# Mutating a minibinder against a Persicobacter heme NO-binding domain

A phenylalanine stands out on one helix of this site, with aliphatic and acidic side chains nearby and a long loop alongside. The target is a heme NO-binding domain-containing protein from Persicobacter, possibly a single domain of it, and the binder is a 94-residue minibinder.

Target sequence: MKGIIFTEFLELVEDKFGFSVVDEIIEQSELPSEGIYTAVGTYNYKEMVSLVMNLQKQTDIPAITLMEVFGEHLFSRLAKLYPVFLNGVEDPIKFLMSLEDYIHVEVKKLYPEAELPSFDTELQKPDQLKMTYHSVRCLYPVAEGLIKGCFKHFESEVQITKNMITESGNKVEFIINKL

Starting binder sequence: MIKVKILESQLQELLSAEAVRELAKKLPPGEEFKLVKSKDGGKYLSFVFPDANDITFEEALERFKEHLEKYPNYEELVKIFERVLKRAFYRASR

Predicted complex (target, then binder):
């Protein structure tokens, strides 16, 4: 997981909860990085899991909700950092269908060590996309948040239904309705 | 006394080993700046500042900015040092 993901998370935590909460979650997580991340560095995703679980303890907000909120915020940040991937795209469904074959391919060229989730997309109807999440990381709440953030970016309303294909959450099916 | 630590390997994602050593040699008077070997076998840069009554977070950050401005990754370096210093000064003051 790239260090920019961690710095964006910690900045959001500081903005929402204050620096005392940032300090506490770093202290309680016993991180190999010691909570210091370079944007271009690569870090174990388990550090993110530890930070989120300790944020849940500090705030009493469920980890699933924290990850969804983070994912929604993260999309807007990534859109600012990599606007080229949004160039000429006006529809969130079209963007999501390009994710695996275009966005992930370009990311892998720049960062060969990147550990990216796999997505299968199938257009069910003109305004209904089936998107299947695959990852050993089981961070599907972040993916759901990213989908919501994507629709927010394109000023479109969305309804998402999820089907847990596996109990562990390493395979999750999203039914995405553009409203 | 305010101790600040950054892993050498994390700095070397942005700077050459030579640049890290050069940065370590340019300490302002009254500050300690050295490479320290950890128990895990890794190395980190350690900075030691006087008590918070003698230097503020903002003053410490400005001193580092003066040493960082010549490097091409200046903005990323400033973000790292700012975050590290902010946490160190926060913990010293609580």
């Amino acid at each position: 997981m790239k260090g920019i993901i961690f710095t964006e998370f910690l900045e959001l935590v500081e903005d929402k909860f204050g620096f005392s909460v940032v300090d506490e979650i770093i202290e309680q997580s016993e991180l190999p990085s010691e909570g210091i991340y370079t944007a271009v560095g690569t870090y174990n995703y388990k550090e993110m899991v530890s930070l989120v679980m300790n944020l849940q303890k500090q705030t009493d907000i469920p980890a699933i909700t924290l990850m969804e909120v983070f994912g929604e915020h993260l999309f807007s940040r990534l859109a600012k950092l990599y606007p080229v991937f949004l160039n000429g795209v006006e529809d969130p469904i079209k963007f999501l269908m390009s994710l695996e074959d275009y966005i992930h391919v370009e990311v892998k060229k720049l960062y060969p060590e990147a550990e990216l989730p796999s997505f299968d997309t199938e257009l069910q109807k003109p305004d209904q996309l089936k998107m299947t999440y695959h990852s050993v990381r089981c961070l599907y709440p972040v993916a759901e948040g990213l989908i919501k953030g994507c629709f927010k970016h394109f000023e479109s309303e969305v309804q998402i239904t999820k089907n847990m294909i596996t109990e562990s959450g390493n395979k999750v099916e999203f039914i995405i309705n553009k409203l | 006394m305010i101790k600040v630590k950054i892993l050498e390997s994390q700095l070397q994602e942005l700077l050459s080993a030579e640049a890290v050593r050069e940065l370590a040699k340019k300490l302002p008077p009254g500050e300690e700046f050295k490479l320290v070997k950890s128990k895990d076998g890794g190395k980190y840069l350690s900075f030691v500042f006087p008590d918070a009554n003698d230097i503020t977070f903002e003053e410490a950050l400005e001193r580092f900015k003066e040493h960082l401005e010549k490097y091409p990754n200046y903005e990323e370096l400033v973000k790292i040092f700012e975050r590290v210093l902010k946490r160190a000064f926060y913990r010293a003051s609580r």

All structures and outcomes here are computed, and none has been tested in the laboratory.

The phenylalanine is the target's F19. It shares a helical surface with V22, I26 and the acids E14, D23 and E27, while the loop runs from P32 to Y43. The binder initially lays helix 4 across the helical surface and meets the loop with helices 1 and 4. Each mutant is compared with the reference, the best design up to that point. Mutations are always in the binder.

## 1. I80T and R83F

Making I80T and R83F together gives a better predicted binder. Both positions are on helix 4. R83 forms a salt bridge with the target's E11, whereas F83 lies against the target's F19, V22 and I26. Meanwhile, I80 rests on the target's T38, and the smaller T80 only grazes that part of the loop.

Covering a hydrophobic patch with an aromatic ring plausibly outweighs a lost salt bridge, though the two mutations are not tested separately. This mutant becomes the reference.

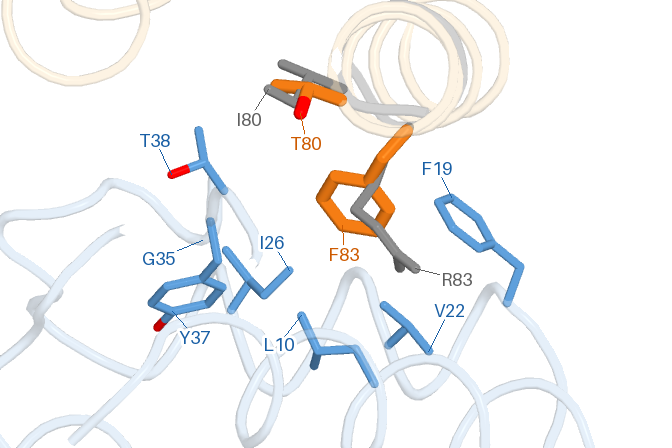
R83F and I80T near the target's F19, V22, I26 and T38, with old side chains in gray, new ones in orange and target residues in blue. Throughout, dashed lines are the polar contacts of just the one model drawn; the text counts only contacts that most of the models share.

## 2. K5L and F83K

The combination of K5L and F83K is expected to reduce affinity. On strand 1, position 5 only brushes the target's I36, whether lysine or leucine. K83 recovers the salt bridge to the target's E11 but gives up the packing on F19, V22 and I26. That exchange is the likelier cause, since it roughly undoes the earlier change at this position. The reference stays.

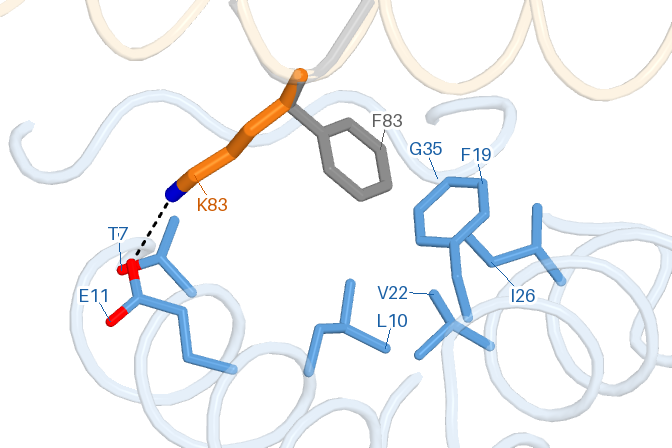
F83K beside the target's E11, F19, V22 and I26.

## 3. G42Y

G42Y is predicted to be harmless, with no gain either. Neither the glycine nor the tyrosine, on strand 3, makes a lasting contact with the target in this design, so the added ring has no evident partner. It is not adopted.

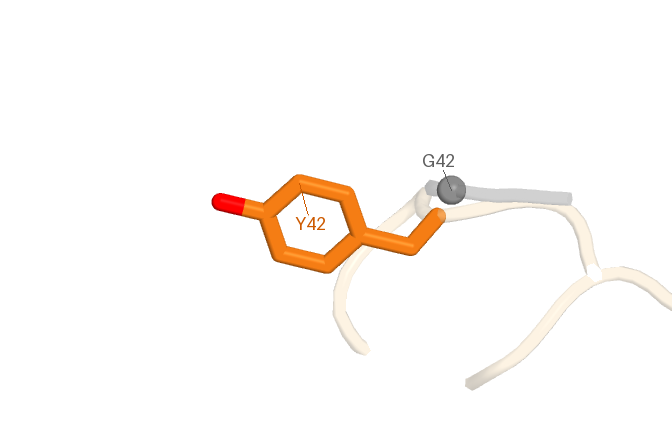
G42Y, with no target residue close enough to draw.

## 4. R87L

R87L is predicted to be tolerated, leaving the design about level. R87, on helix 4, packs against the target's F19 and I26 and holds D23 through a salt bridge and a backbone hydrogen bond. Leucine keeps only packing, on F19 and D23. Elsewhere, the binder's F83 reaches the target's I36, and its R91 loses a salt bridge to E27.

Polar contacts must pay for the water they displace, which may explain why trading them for nonpolar contact costs so little. The reference is unchanged.

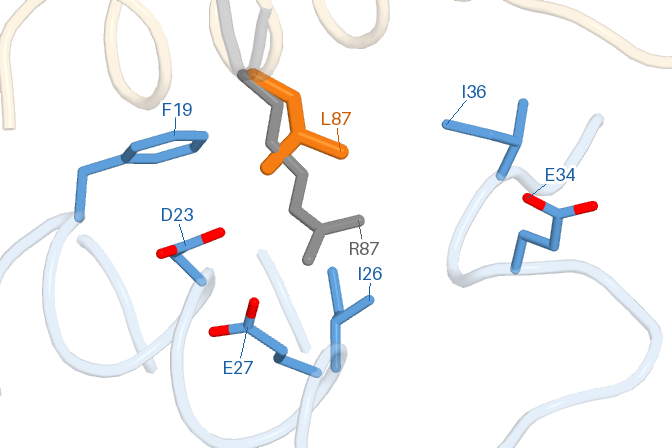
R87L among the target's F19, D23, I26 and I36.

## 5. K86R and R87L

Pairing K86R with R87L is expected neither to help nor to hurt. On helix 4, R86 does what K86 does, forming a salt bridge with the target's E14 and leaning on F19. Both side chains offer a positive tip on a nonpolar stem, so they appear interchangeable. L87 behaves as before, although the binder's R91 now also loses its packing on the target's D23. Neither mutation is kept.

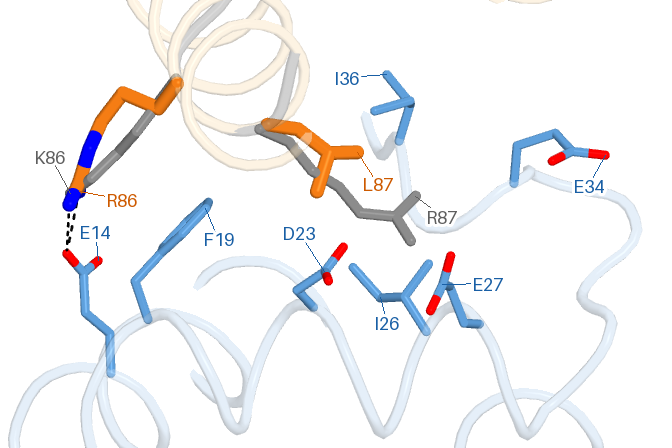
K86R and R87L near the target's E14, F19 and D23.

## 6. L7M and F83I

With L7M and F83I, the mutant is about as good a predicted binder as the reference. L7, on strand 1, skims the target's P32, and methionine makes no stable contact. I83 still covers the target's F19 and I26 but misses V22. The binder's E13 and T80 gain packing on the target's T38, and its F81 on I36, while its E76 loses a hydrogen bond to the backbone of A39.

An aliphatic residue can apparently stand in for the ring, perhaps helped by these adjustments. The reference stands.

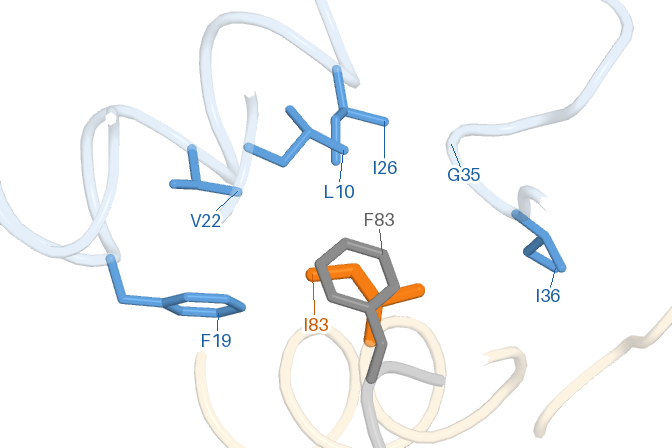
F83I against the target's F19, V22 and I26.

## 7. V84F

V84F is predicted to be harmful. This helix 4 position packs on the target's I36 with either side chain, so the contacts alone do not explain the loss. One possibility is that a space suited to valine is too tight for a ring. Valine is retained.

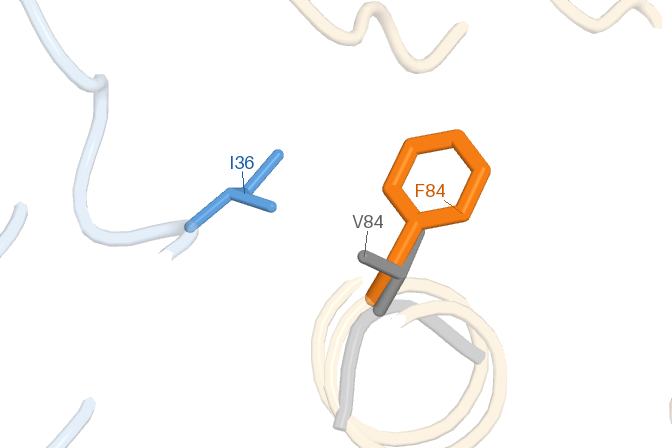
V84F next to the target's I36.

## 8. Q10T

Q10T is expected to enhance affinity. Q10, on helix 1, packs on the target's I36 and hydrogen-bonds to its backbone, while threonine makes only glancing contact with I36 and T38. However, the binder's L7 now packs on the target's S33, and its Y44 on E34.

The shorter side chain may let the binder's strands settle closer to the loop. A mutation can evidently matter through its neighbours, even as its own contacts dwindle. This mutant is the new reference.

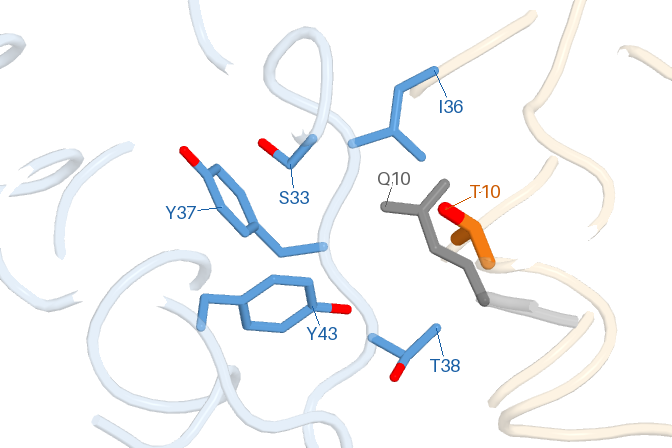
Q10T beside the target's S33, I36, T38 and Y43.

## 9. I55K

I55K is predicted to be harmless. The position lies in a binder loop and has no persistent target contact before or after, so the new charge finds no acid to pair with. The mutation is left behind.

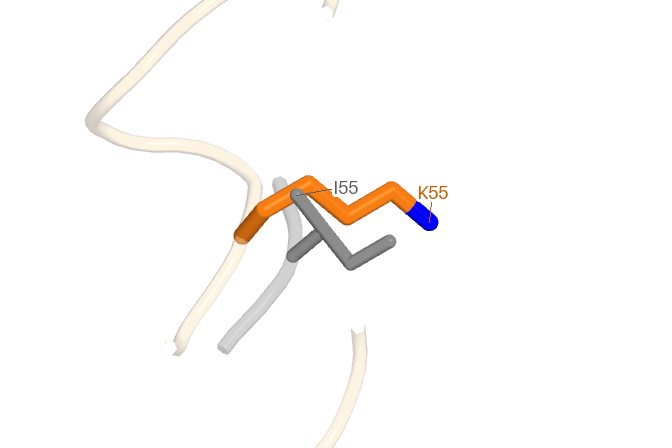
I55K, with no target residue within drawing range.

## 10. E13G and F83Q

Together, E13G and F83Q are predicted to be tolerated, without improvement. E13, on helix 1, hydrogen-bonds to the target's T38 and Y43 and packs on G41; glycine merely grazes V40. Q83 leaves the target's F19, V22 and I26 to pack on I36 and hydrogen-bond to the backbone of Y37. The binder's L7 gains contact with the target's E34, and its I6 loses I36.

Position 83 therefore need not be hydrophobic: a neutral polar residue may compensate by engaging the loop. The reference does not change.

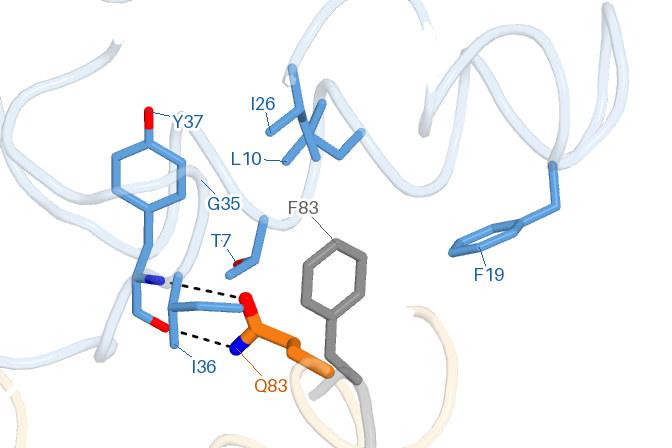
F83Q near the target's F19, I26, I36 and Y37.

## 11. E13D, L14K, R87F and R94E

E13D, L14K, R87F and R94E make a far poorer predicted binder. No reliable bound arrangement emerges, so only the old contacts can be read. On helix 1, E13 hydrogen-bonds to the target's T38 and Y43, and L14 packs on T38. The binder's R87 and R94, the latter in the terminal loop, both pair with the target's D23.

Removing both arginines and placing a glutamate near that acid could be costly, as could putting a charge at position 14. No single cause is isolated, and the mutant is dropped.

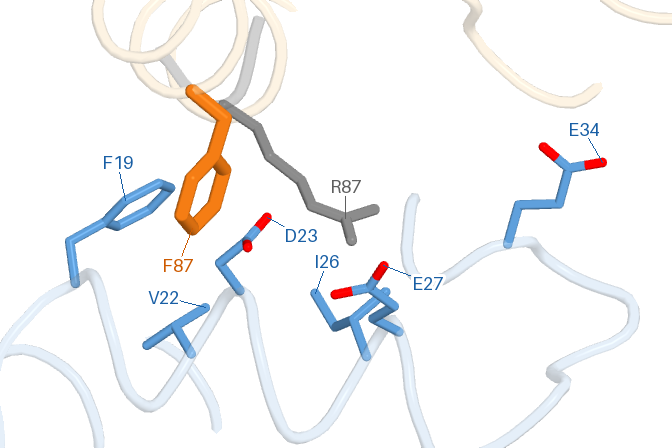
R87F, overlaid on the reference pose, near the target's F19, D23, I26 and E27.

## 12. E76K and R87L

Combining E76K with R87L is predicted to be advantageous. On helix 4, E76 packs on the target's A39 and hydrogen-bonds to its backbone, whereas K76 rests on V40. L87 again trades arginine's polar contacts for simple packing on the target's F19 and D23. The binder's K79 gains a salt bridge to the target's E11 and its E13 packs on T38, while its R91 loses packing on D23 and the bridge to E27.

R87L alone was neutral, but on an earlier reference, so the gain cannot be assigned cleanly to E76K. Both mutations are carried forward.

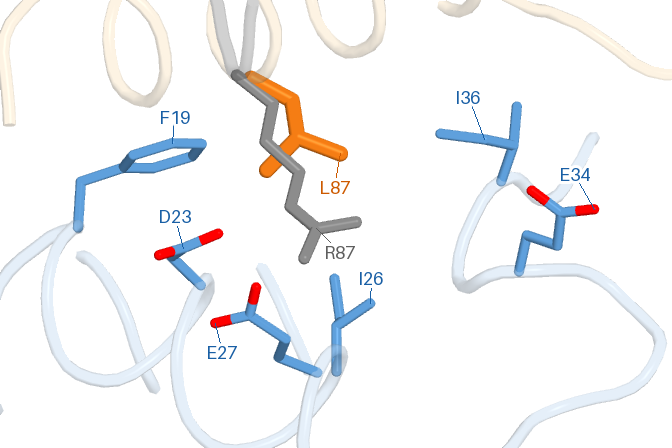
R87L near the target's F19, D23, I26 and E27.

## 13. I6Y, L7E, F83I and R94H

The set I6Y, L7E, F83I and R94H is expected to hurt severely, and the complex cannot be modelled with confidence. In the reference, I6 and L7 on strand 1 pack on the target's I36 and S33. The binder's F83 spans the target's F19, V22, I26 and I36, and its R94 bridges to D23 and E27.

F83I was tolerated earlier, so suspicion falls partly on the strand, which gains bulk and a negative charge near the target's E34. This remains a guess. The reference is kept.

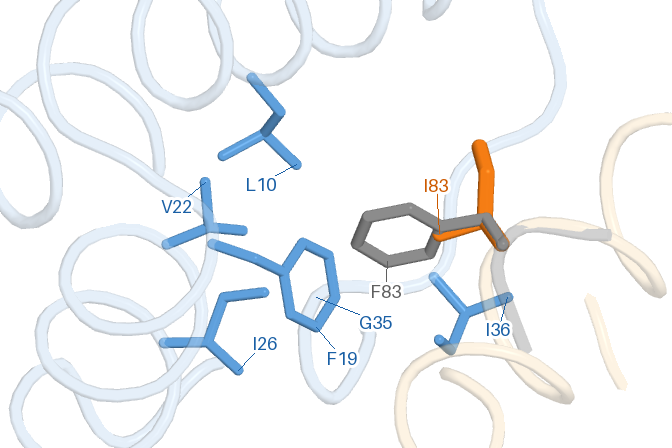
F83I, superimposed on the reference pose, beside the target's F19, V22, I26 and I36.

## 14. K5L, E13A, K79N and R91F

K5L, E13A, K79N and R91F are together predicted to be highly damaging, with no trustworthy placement of the binder. They remove K5's slight contact with the target's E34, E13's hydrogen bonds to T38 and Y43, and the salt bridges from helix 4's K79 and R91 to E11 and D23.

Since a mutant with glycine at position 13 held up, losing several positive charges opposite an acidic surface is the more plausible explanation. None of these mutations is kept.

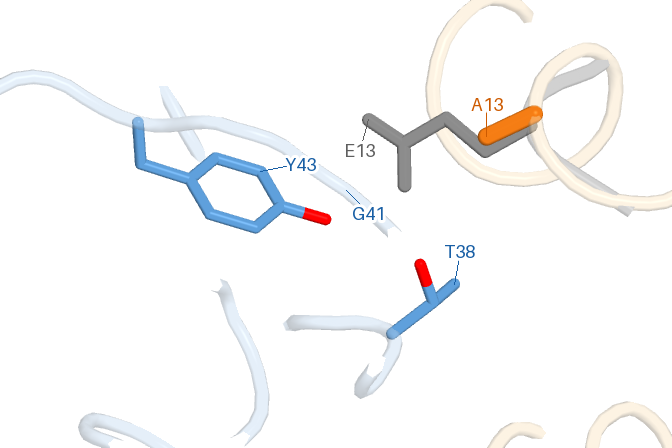
E13A, laid onto the reference pose, near the target's T38, G41 and Y43.

## 15. L27P, G42Y, K76E and K86R

Introducing L27P, G42Y, K76E and K86R is expected to help. Position 27, in a binder loop, stays clear of the target. Y42 now packs on the target's P32, and the restored E76 exchanges contact with V40 for its hydrogen bond to the backbone of A39. R86 preserves lysine's contacts with the target's E14 and F19.

The binder's K5 and L7 gain packing on the target's E34 and P32, and its T10 hydrogen-bonds to Y43. In return, its E13 loses hydrogen bonds to T38 and Y43, and its Y44 loses one to E34.

A tyrosine ring suits a proline surface, and this contact was absent when G42Y was tried alone, suggesting that context matters. No one mutation can take the credit, and all four enter the reference.

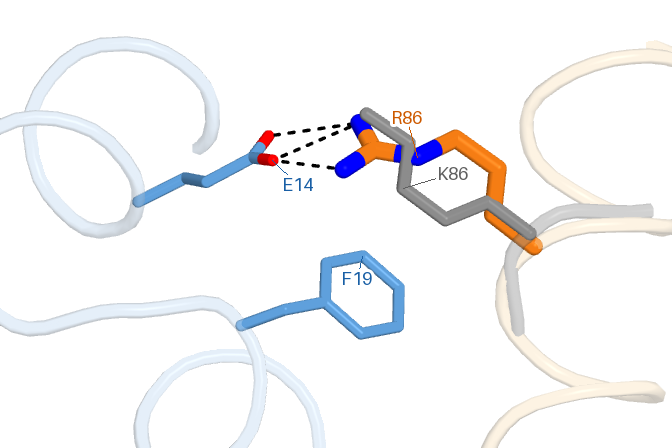
K86R beside the target's E14 and F19.

## 16. R94H

R94H is predicted to be tolerated, with no real change. The terminal arginine forms salt bridges with the target's D23 and E27, while histidine makes no lasting contact. Bridges from a mobile chain end may contribute little, particularly with the binder's R91 nearby. Arginine stays.

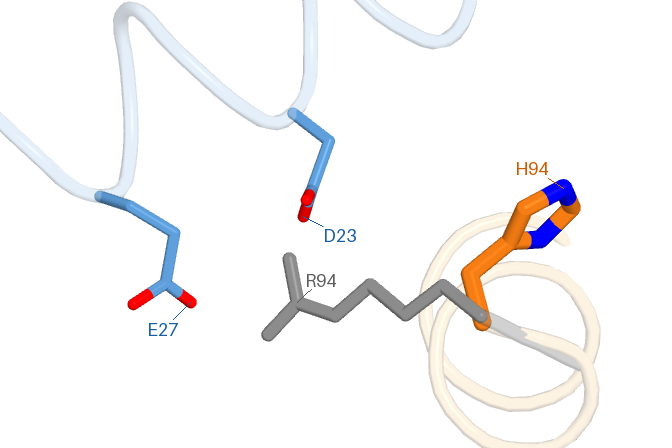
R94H near the target's D23 and E27.

## 17. K5R

K5R is expected to leave affinity about where it is. On strand 1, both side chains pack on the target's E34, and arginine adds a salt bridge to it. That pairing may be too exposed to water to count for much. The reference is retained.

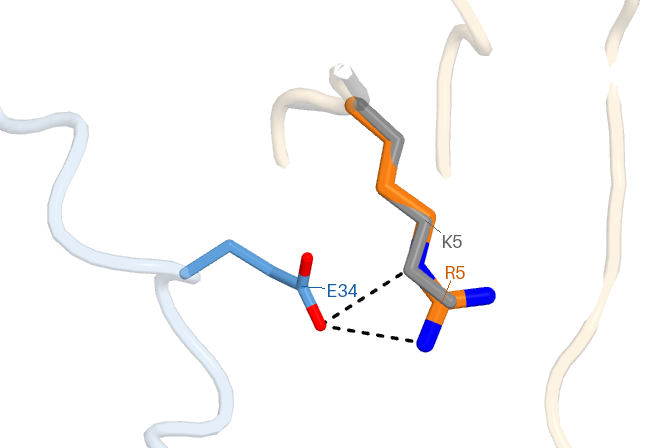
K5R next to the target's E34.

## What the target wants from a binder

The best design is mutant 15, a far better predicted binder than the start, with a confidently modelled interface. It carries Q10T, L27P, G42Y, I80T, R83F, K86R and R87L.

Final binder sequence: MIKVKILESTLQELLSAEAVRELAKKPPPGEEFKLVKSKDGYKYLSFVFPDANDITFEEALERFKEHLEKYPNYEELVKTFEFVLRLAFYRASR

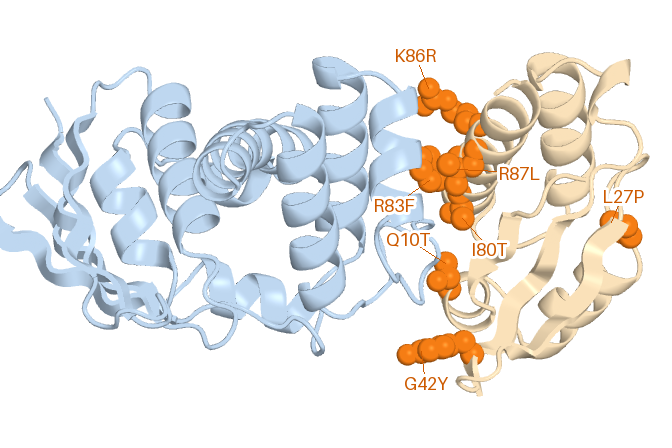
The whole final complex, with the target in pale blue, the binder in pale orange and side chains that differ from the start as orange spheres.

The predictions favor a helix 4 that covers the target's F19, V22, I26 and I36, using F83, V84, L87 and Y90. Position 83 fares well as phenylalanine, and mutants with isoleucine or glutamine can hold level, but those with a positive charge there do less well. Position 84 prefers compact valine to phenylalanine, and position 87 accepts leucine or arginine.

Along the target's loop, they favor threonine over glutamine at binder position 10. In the best design, the binder's I6, L7, Y42 and Y44 supply nonpolar and aromatic surface to the stretch from P32 to I36, and its E76 meets the backbone of A39.

Around this packing, they favor positive side chains facing the target's acids: lysine or arginine at position 86 for E14, and arginines at 91 and 94 for D23 and E27. Individual salt bridges can be lost or added with little predicted effect. The changes to avoid are combinations that strip away several such charges, or that put acidic and bulky residues into these closely fitted contacts.